# Designing an antibody against a zinc transporter's substrate-binding protein

The starting design was an antibody Fv of 223 residues, made of a heavy and a light variable domain. It had no reliably predicted position on its target, the zinc ABC transporter substrate-binding protein from Candidatus Rokubacteria bacterium.

Target sequence: MMAPFKGKRVIVDHNMWPYFLTRFGLRQANSIEERPGIPPTPGHLTKLIAMMKEEHITVILSAPWSDQKLAERVAQEAGAKVVPVASAVGAAKGTDTYLDMVDYNVKALAQALR

Starting design: VH: EVQLVESGGGLVQPGGSLRLSCAASGFTLSDSAIHWVRQAPGKGLEWVGWIIAFLGLDDYADSVKGRFTISADTSKNTAYLQMNSLRAEDTAVYYCAREQKDLDYWGQGTLVTVSS VL: DIQMTQSPSSLSASVGDRVTITCRASQDIDDDLAWYQQKPGKAPKLLIYSSFIRYSGVPSRFSGSGSGTDFTLTISSLQPEDFATYYCQQDYKSRATFGQGTKVEIK

In silico complex, binder last:
Amino acid sequence: MMAPFKGKRVIVDHNMWPYFLTRFGLRQANSIEERPGIPPTPGHLTKLIAMMKEEHITVILSAPWSDQKLAERVAQEAGAKVVPVASAVGAAKGTDTYLDMVDYNVKALAQALR
Amino acid sequence: EVQLVESGGGLVQPGGSLRLSCAASGFTLSDSAIHWVRQAPGKGLEWVGWIIAFLGLDDYADSVKGRFTISADTSKNTAYLQMNSLRAEDTAVYYCAREQKDLDYWGQGTLVTVSS
Amino acid sequence: DIQMTQSPSSLSASVGDRVTITCRASQDIDDDLAWYQQKPGKAPKLLIYSSFIRYSGVPSRFSGSGSGTDFTLTISSLQPEDFATYYCQQDYKSRATFGQGTKVEIK
Repeated sequence: MMAPFKGKRVIVDHNMWPYFLTRFGLRQANSIEERPGIPPTPGHLTKLIAMMKEEHITVILSAPWSDQKLAERVAQEAGAKVVPVASAVGAAKGTDTYLDMVDYNVKALAQALR
Repeated sequence: EVQLVESGGGLVQPGGSLRLSCAASGFTLSDSAIHWVRQAPGKGLEWVGWIIAFLGLDDYADSVKGRFTISADTSKNTAYLQMNSLRAEDTAVYYCAREQKDLDYWGQGTLVTVSS
Repeated sequence: DIQMTQSPSSLSASVGDRVTITCRASQDIDDDLAWYQQKPGKAPKLLIYSSFIRYSGVPSRFSGSGSGTDFTLTISSLQPEDFATYYCQQDYKSRATFGQGTKVEIK
């Protein structure tokens, strides 16, 4: 439950993670989908990937229920990993309580950020 | 210097096919999106489609979807527009353009004429 | 798709005139709008992006404004080299669309 991730910069798939980021001390550098329900523009994606490479941002947080196809393509090009994390209780299998959700997310982040 | 050069335009019969090239220099296709935009004689600009070669993503205007395909050869730093089942209304000057801050660099255009 | 409607379709003006061109989007597009200038026989050139930001090298007599659905390009003092056709284009959705164009002619 420690903040071994404090100050680490990440990309998010959607702008809906502020509590999660604060809880783990993570800093959002950018997002893939800037506006809810609106696919990103080509120009945004090219700028995002360039920034990830230059600033060595290696993690994209993604909801486990979302289609991760675009996030995986961005990660592959940027030399990063898509980390599926639960954003709410019950959002993924094995996250039925608050403590289960936290344990799920810590394991996912620890594997990606080591 | 960023430069885009289209080629491959010409006269083609309805129902025919044609492939346009967009040779890029001064940047790599691995860094940018490429758009195709066309302009019928005396008419306005019409977006055709785009490709992000390094992500394997593309999209098309409804008027050309299923008939046109955008591709890229990153080893040649060149994008292509394959046009199939051509119709008279496809007659236009075809531009390729780079997207960084909107469409900031355009080629000179290549004319495609679809006529019997 | 988002439809972009420009007005007027053409106008006649003299050197020194203030020229205003409008563009209306079929839905709210925030400030994700670009303006292009095109001279006969030439490719378009980017003038304005993000509704109000001039592209590098664009003279200060060109300005853009607006957000939501209504946008304006203004040329504060028309110069001989400004007689051209102007297009707006939305950059809100990945499937870009252009307005029909506004031709600015010498009176």

All structures and outcomes described here were predicted by a model, and none was measured in an experiment. Antibody residues are marked heavy or light and are numbered sequentially along each chain. Each candidate was built from and compared with the best design so far, called the baseline.

## 1. Light Y92L

Light Y92, an aromatic residue in CDR-L3, was replaced with leucine. Its contacts were unknown because the baseline had no settled pose. Predicted affinity fell, and the tyrosine stayed. The candidate could not be placed reliably either, so no contact explained the loss.

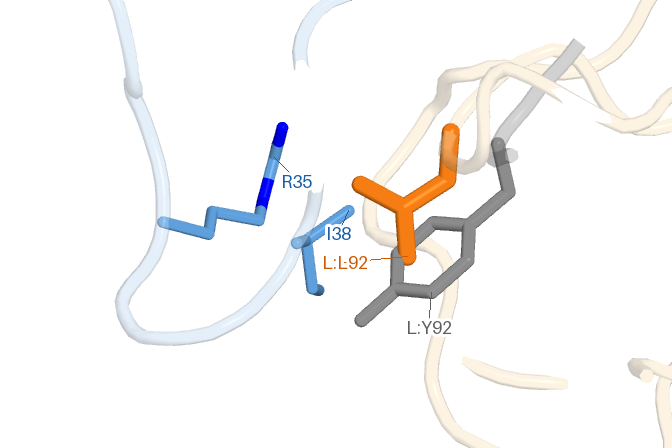
Light Y92L is shown with target R35 and I38, with the old side chain in gray, the new one in orange and target residues in blue. Each close-up shows one of several predicted models, with close polar atoms joined by dashes; some don't hold up in repeat predictions, and the text doesn't count them.

## 2. Heavy L55V

In CDR-H2, heavy L55 became the shorter valine, again with no known contacts to start from. This candidate was predicted to bind worse and was set aside. Its position remained uncertain. Leucine's extra reach may have mattered, but that inference rested on chemistry alone.

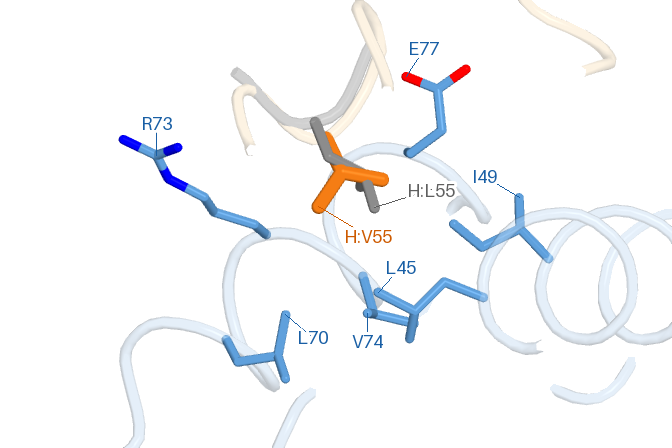
Heavy L55V is shown with target L45, I49, L70, R73, V74 and E77.

## 3. Light K93T

Threonine replaced light K93, a CDR-L3 lysine whose partners could not be assigned. Predicted affinity rose sharply, and the candidate became the baseline.

The antibody now adopted a well-defined pose, in which light T93 only grazed target I38 and T41. Such slight contacts hardly explained so large a gain. Removing a long, positively charged side chain may have mattered more than anything threonine added.

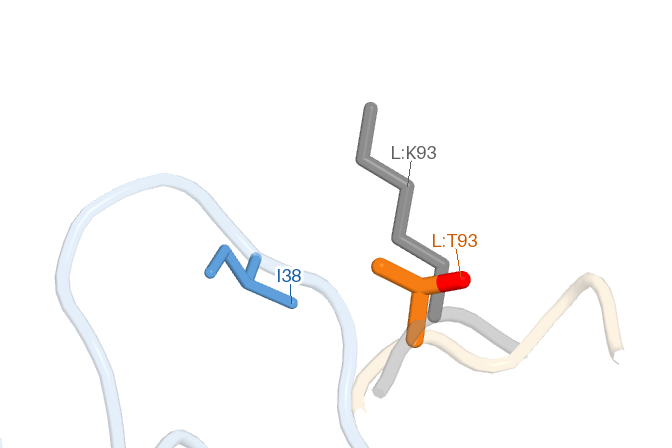
Light K93T is shown with target I38.

## 4. Heavy I52H + heavy G56I + light T93D

Three replacements came together. Heavy I52, which rested against target P42 and L45, became histidine. Heavy G56, whose backbone hydrogen-bonded to target R73, became isoleucine. Light T93, at the edge of target I38 and T41, became aspartate.

The combination was predicted to destabilize the complex severely and was discarded. The defined pose was lost. A polar ring at a hydrophobic contact, a branched residue in place of flexible glycine, or the new negative charge could each have been responsible.

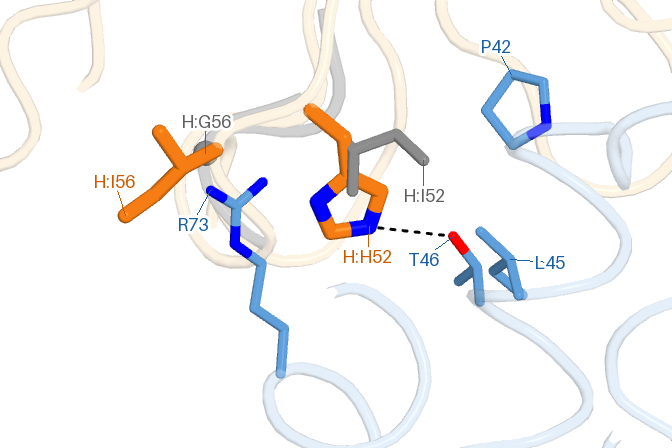
Heavy I52H and heavy G56I are shown with target P42, L45, T46 and R73.

## 5. Heavy G56R

Heavy G56, with its backbone hydrogen bond to target R73, was next changed to arginine alone. Predicted affinity held about level, and the baseline kept glycine.

The hydrogen bond survived, although the new side chain brought a positive charge close to the equally positive target R73. A bond made by the main chain can outlast a change of side chain, which probably accounted for the tolerance.

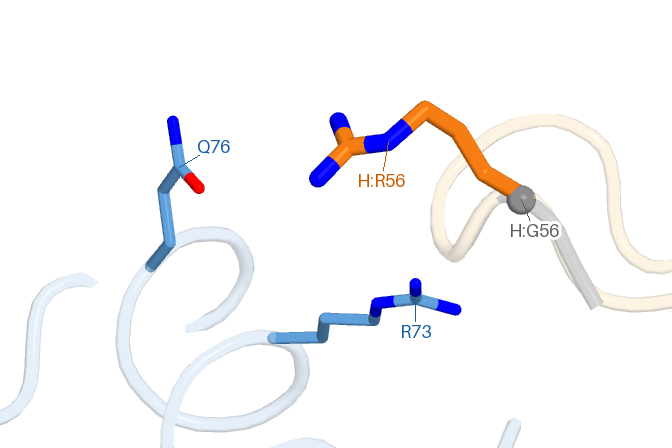
Heavy G56R is shown with target R73 and Q76.

## 6. Heavy S32A + heavy L55I + light S94I

This candidate exchanged two serines and a leucine. Heavy S32 had brushed target T46, and light S94 had skimmed target P39 through P42. Heavy L55 had been more deeply engaged, lying against target L45, I49 and R73 and hydrogen-bonding to that arginine through its backbone.

Together the replacements were predicted to diminish binding greatly, so the baseline stood. No dependable pose remained. Isoleucine branches next to the backbone, as did the valine tried at heavy 55, and that shape may have fitted poorly. The two serine replacements could also have contributed.

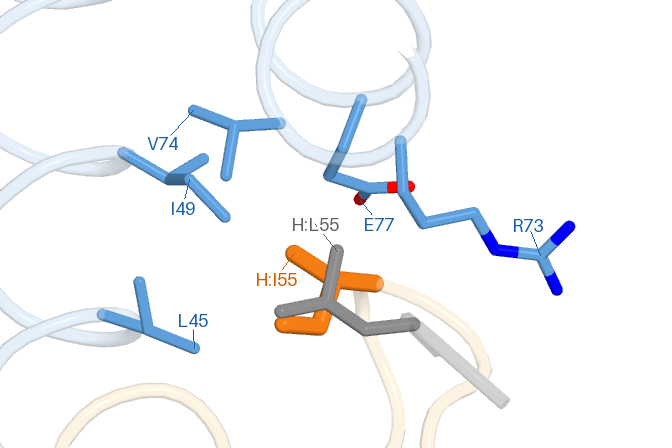
Heavy L55I is shown with target L45, I49, R73, V74 and E77.

## 7. Heavy F54S

Heavy F54 in CDR-H2, which leaned on target T46 and E77, was reduced to serine. The candidate was predicted to bind better and became the baseline, carrying light K93T with it.

Heavy S54 kept the contact with target E77. Elsewhere, heavy A33 now met target P42, and heavy I52 reached target T46. Removing the bulky ring probably let these residues settle closer, and a small polar group may also have suited the charged glutamate better.

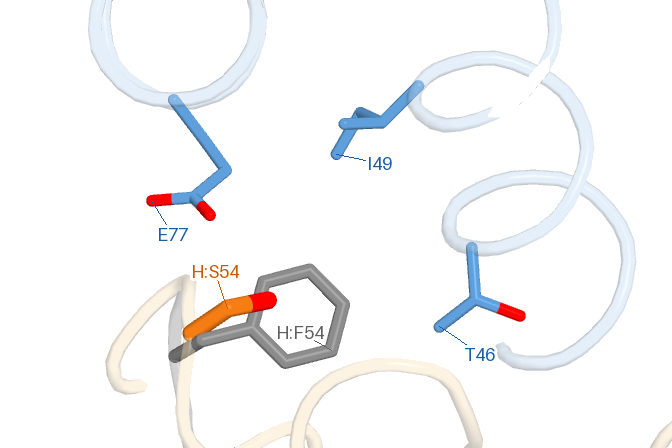
Heavy F54S is shown with target T46, I49 and E77.

## 8. Heavy Q100N

In CDR-H3, heavy Q100 made only glancing contact with target K47 before it was shortened to asparagine. Predicted binding was essentially unchanged, and the replacement was not adopted. Asparagine touched the same lysine just as lightly, suggesting that the length of this amide side chain mattered little.

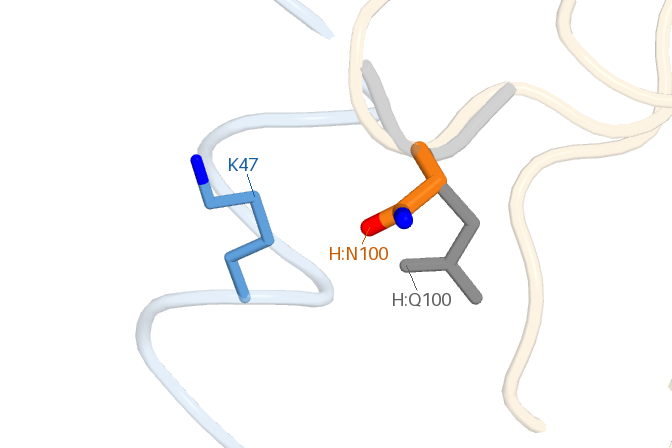
Heavy Q100N is shown with target K47.

## 9. Light S94Y

Tyrosine took the place of light S94, which lay loosely along target P39, P40, T41 and P42. The replacement was predicted to destabilize the complex, and serine was retained.

The new ring did press against target P39, so a firmer local contact did not ensure a better design. One possible reason was that this rigid, proline-rich stretch left little room for a large side chain.

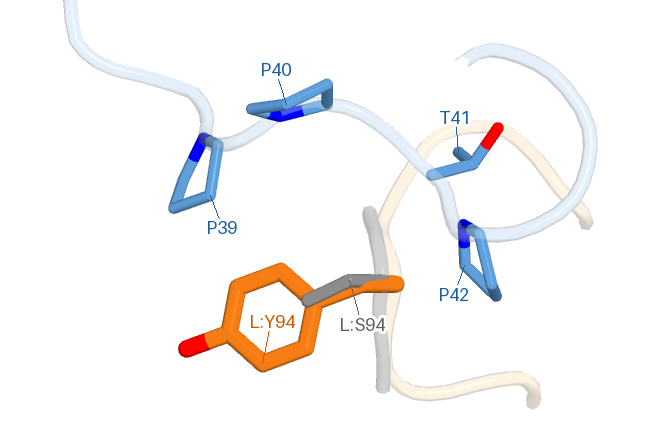
Light S94Y is shown with target P39, P40, T41 and P42.

## 10. Light Y92F

Light Y92, seated against target R35 and I38, became phenylalanine and so lost its hydroxyl group. Predicted affinity scarcely moved, leaving the baseline as it was.

Phenylalanine preserved both contacts. Alongside the earlier loss with leucine, this suggested that the aromatic ring was the useful feature, although leucine had been tried in a design without a settled pose.

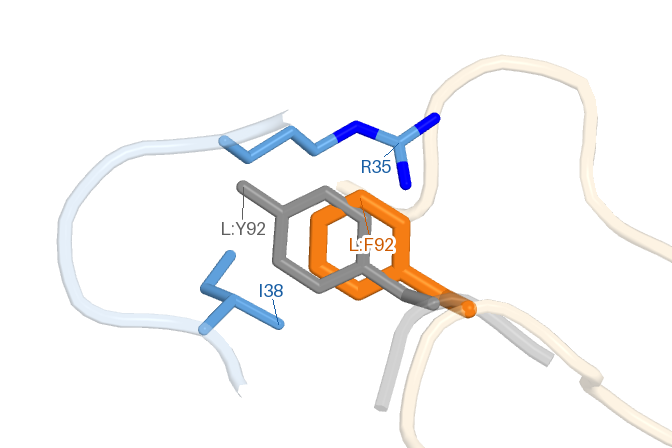
Light Y92F is shown with target R35 and I38.

## 11. Heavy D31N

Heavy D31 in CDR-H1, in faint contact with target T46, was changed to its neutral counterpart, asparagine. The candidate was predicted to bind about as well as the baseline and was not carried forward. Heavy N31 brushed target T46 and E77, and the charge at this peripheral position appeared unimportant.

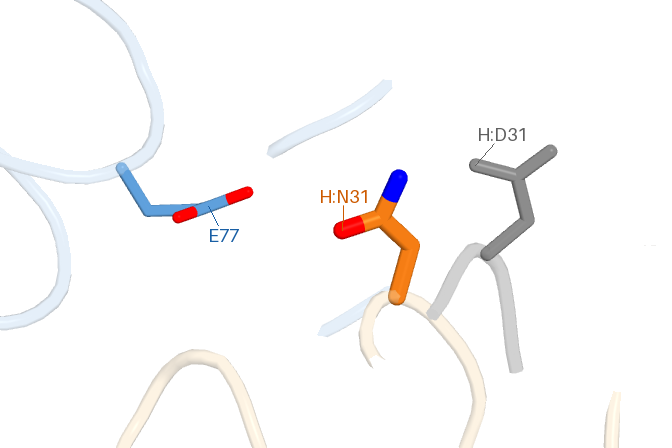
Heavy D31N is shown with target E77.

## 12. Heavy S32Y + heavy E99D + heavy Q100N

One CDR-H1 side chain was enlarged and two in CDR-H3 were shortened. Heavy S32 and heavy Q100 had lightly touched target T46 and K47, respectively. Heavy E99 had rested on target G43 and hydrogen-bonded to its backbone. The set was predicted to boost binding, and all three replacements entered the baseline.

Heavy Y32 still only grazed target T46. Heavy D99 lost the hydrogen bond and lay loosely by target P42, G43 and T46, while heavy N100 had no lasting partner on the target. These contacts did not explain the gain. Heavy Q100N had been neutral alone, which hinted at the other two replacements or a joint effect, but neither was tested separately.

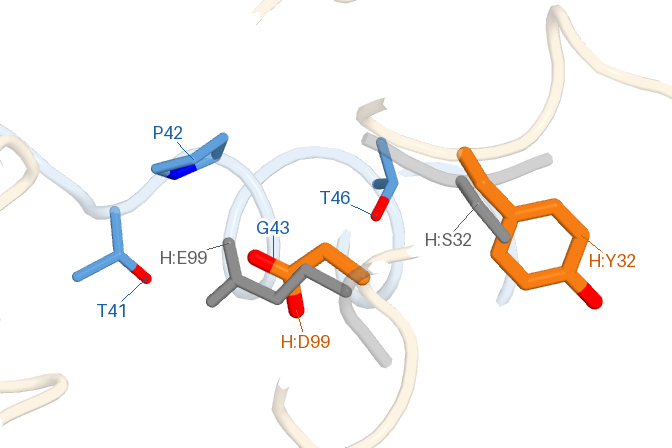
Heavy E99D and heavy S32Y are shown with target T41, P42, G43 and T46.

## 13. Heavy L55E

Glutamate replaced heavy L55, which by now nestled among target L45, I49, R73 and E77 and retained its backbone hydrogen bond to target R73. Predicted affinity fell steeply, and leucine stayed.

The antibody could no longer be placed with confidence. Pairing with target R73 might seem attractive, but glutamate would also have put a negative charge against two hydrophobic residues and near target E77. Taken with the valine result, this suggested a need for both nonpolar character and leucine's reach or shape.

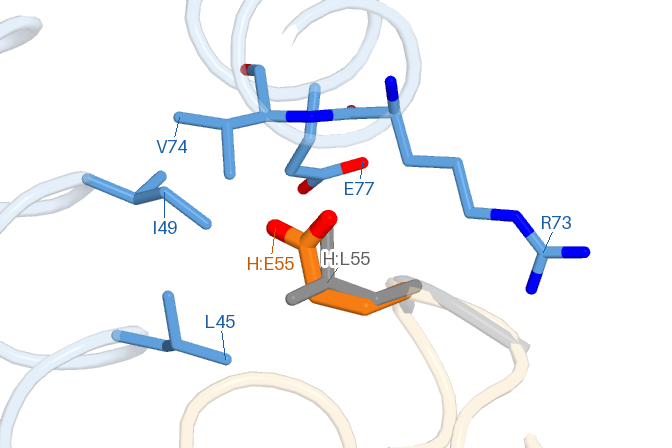
Heavy L55E, laid onto the earlier design's pose, is shown with target L45, I49, R73, V74 and E77.

## 14. Light D91T

Light D91 in CDR-L3, which just reached target T41, became threonine. No real change in binding was predicted, and the baseline kept aspartate. Threonine made the same marginal contact, so the negative charge was probably contributing little.

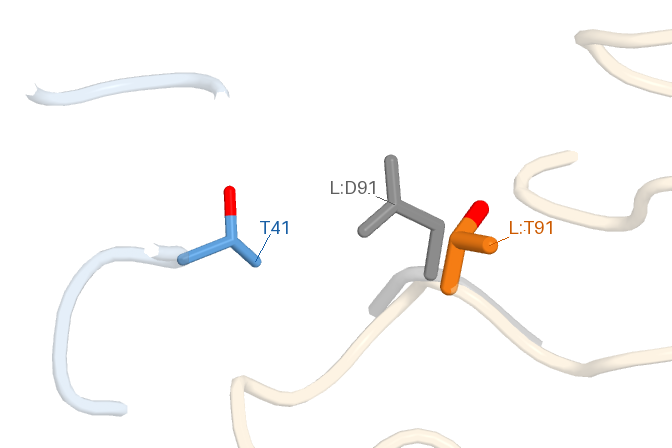
Light D91T is shown with target T41.

## 15. Heavy Y32Q + heavy I52L + light D91F

These replacements spanned three loops. Heavy Y32 had skimmed target T46, heavy I52 had fitted against target P42, L45 and T46, and light D91 had brushed target T41. The candidate was predicted to bind worse and was dropped.

Heavy Q32 remained in slight contact with target T46, while heavy L52 kept target P42 and T46 but lost L45. Light F91 now lay against target P42, heavy L55 gained target V74, and light T93 closed onto target I38. However, heavy S54 lost its hold on target E77, as did heavy L57 on target R73. The losses along CDR-H2 may have outweighed the gains, though no single replacement could be blamed.

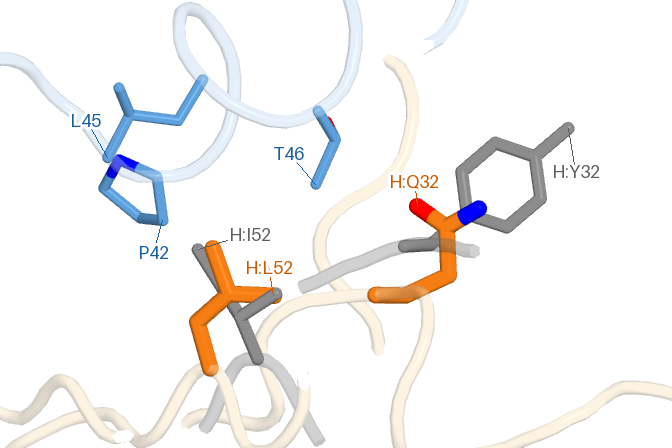
Heavy I52L and heavy Y32Q are shown with target P42, L45 and T46.

## The final design and what the target favored

The best design was candidate 12, which carried light K93T + heavy F54S + heavy S32Y + heavy E99D + heavy Q100N. It was predicted to bind far better than the starting design, through a confidently modelled interface.

Final design: VH: EVQLVESGGGLVQPGGSLRLSCAASGFTLSDYAIHWVRQAPGKGLEWVGWIIASLGLDDYADSVKGRFTISADTSKNTAYLQMNSLRAEDTAVYYCARDNKDLDYWGQGTLVTVSS VL: DIQMTQSPSSLSASVGDRVTITCRASQDIDDDLAWYQQKPGKAPKLLIYSSFIRYSGVPSRFSGSGSGTDFTLTISSLQPEDFATYYCQQDYTSRATFGQGTKVEIK

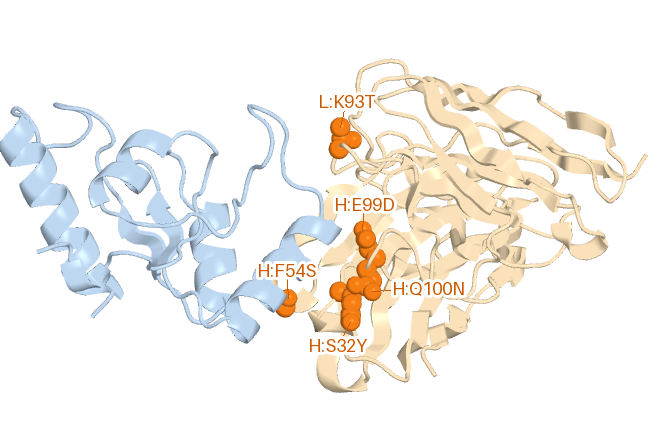
The whole final complex is shown with the target in pale blue, the antibody in pale orange and the side chains that differ from the start as orange spheres.

CDR-H2 carried much of the modelled interface, on a helical surface of the target. Heavy W50 and I52, joined by heavy A33 from CDR-H1, gathered around target P42. Heavy L55 covered target L45 and I49, and heavy S54 met target E77. Target R73 was held by the backbones of heavy L55 and G56, with heavy L57 alongside. On a target loop, R35 formed salt bridges with light D30 and D32, while light Y92 lay against target R35 and I38.

The predictions favored leucine at heavy 55, a small polar residue at heavy 54, an aromatic ring at light 92, threonine over lysine at light 93, and serine over tyrosine at light 94. They were also consistent with keeping hydrophobic isoleucine at heavy 52, which was changed only in combinations, and the acidic pair at light 30 and 32, which was never varied. They argued against shortening heavy L55 or making it acidic, removing the ring at light 92, and adding bulk at light 94.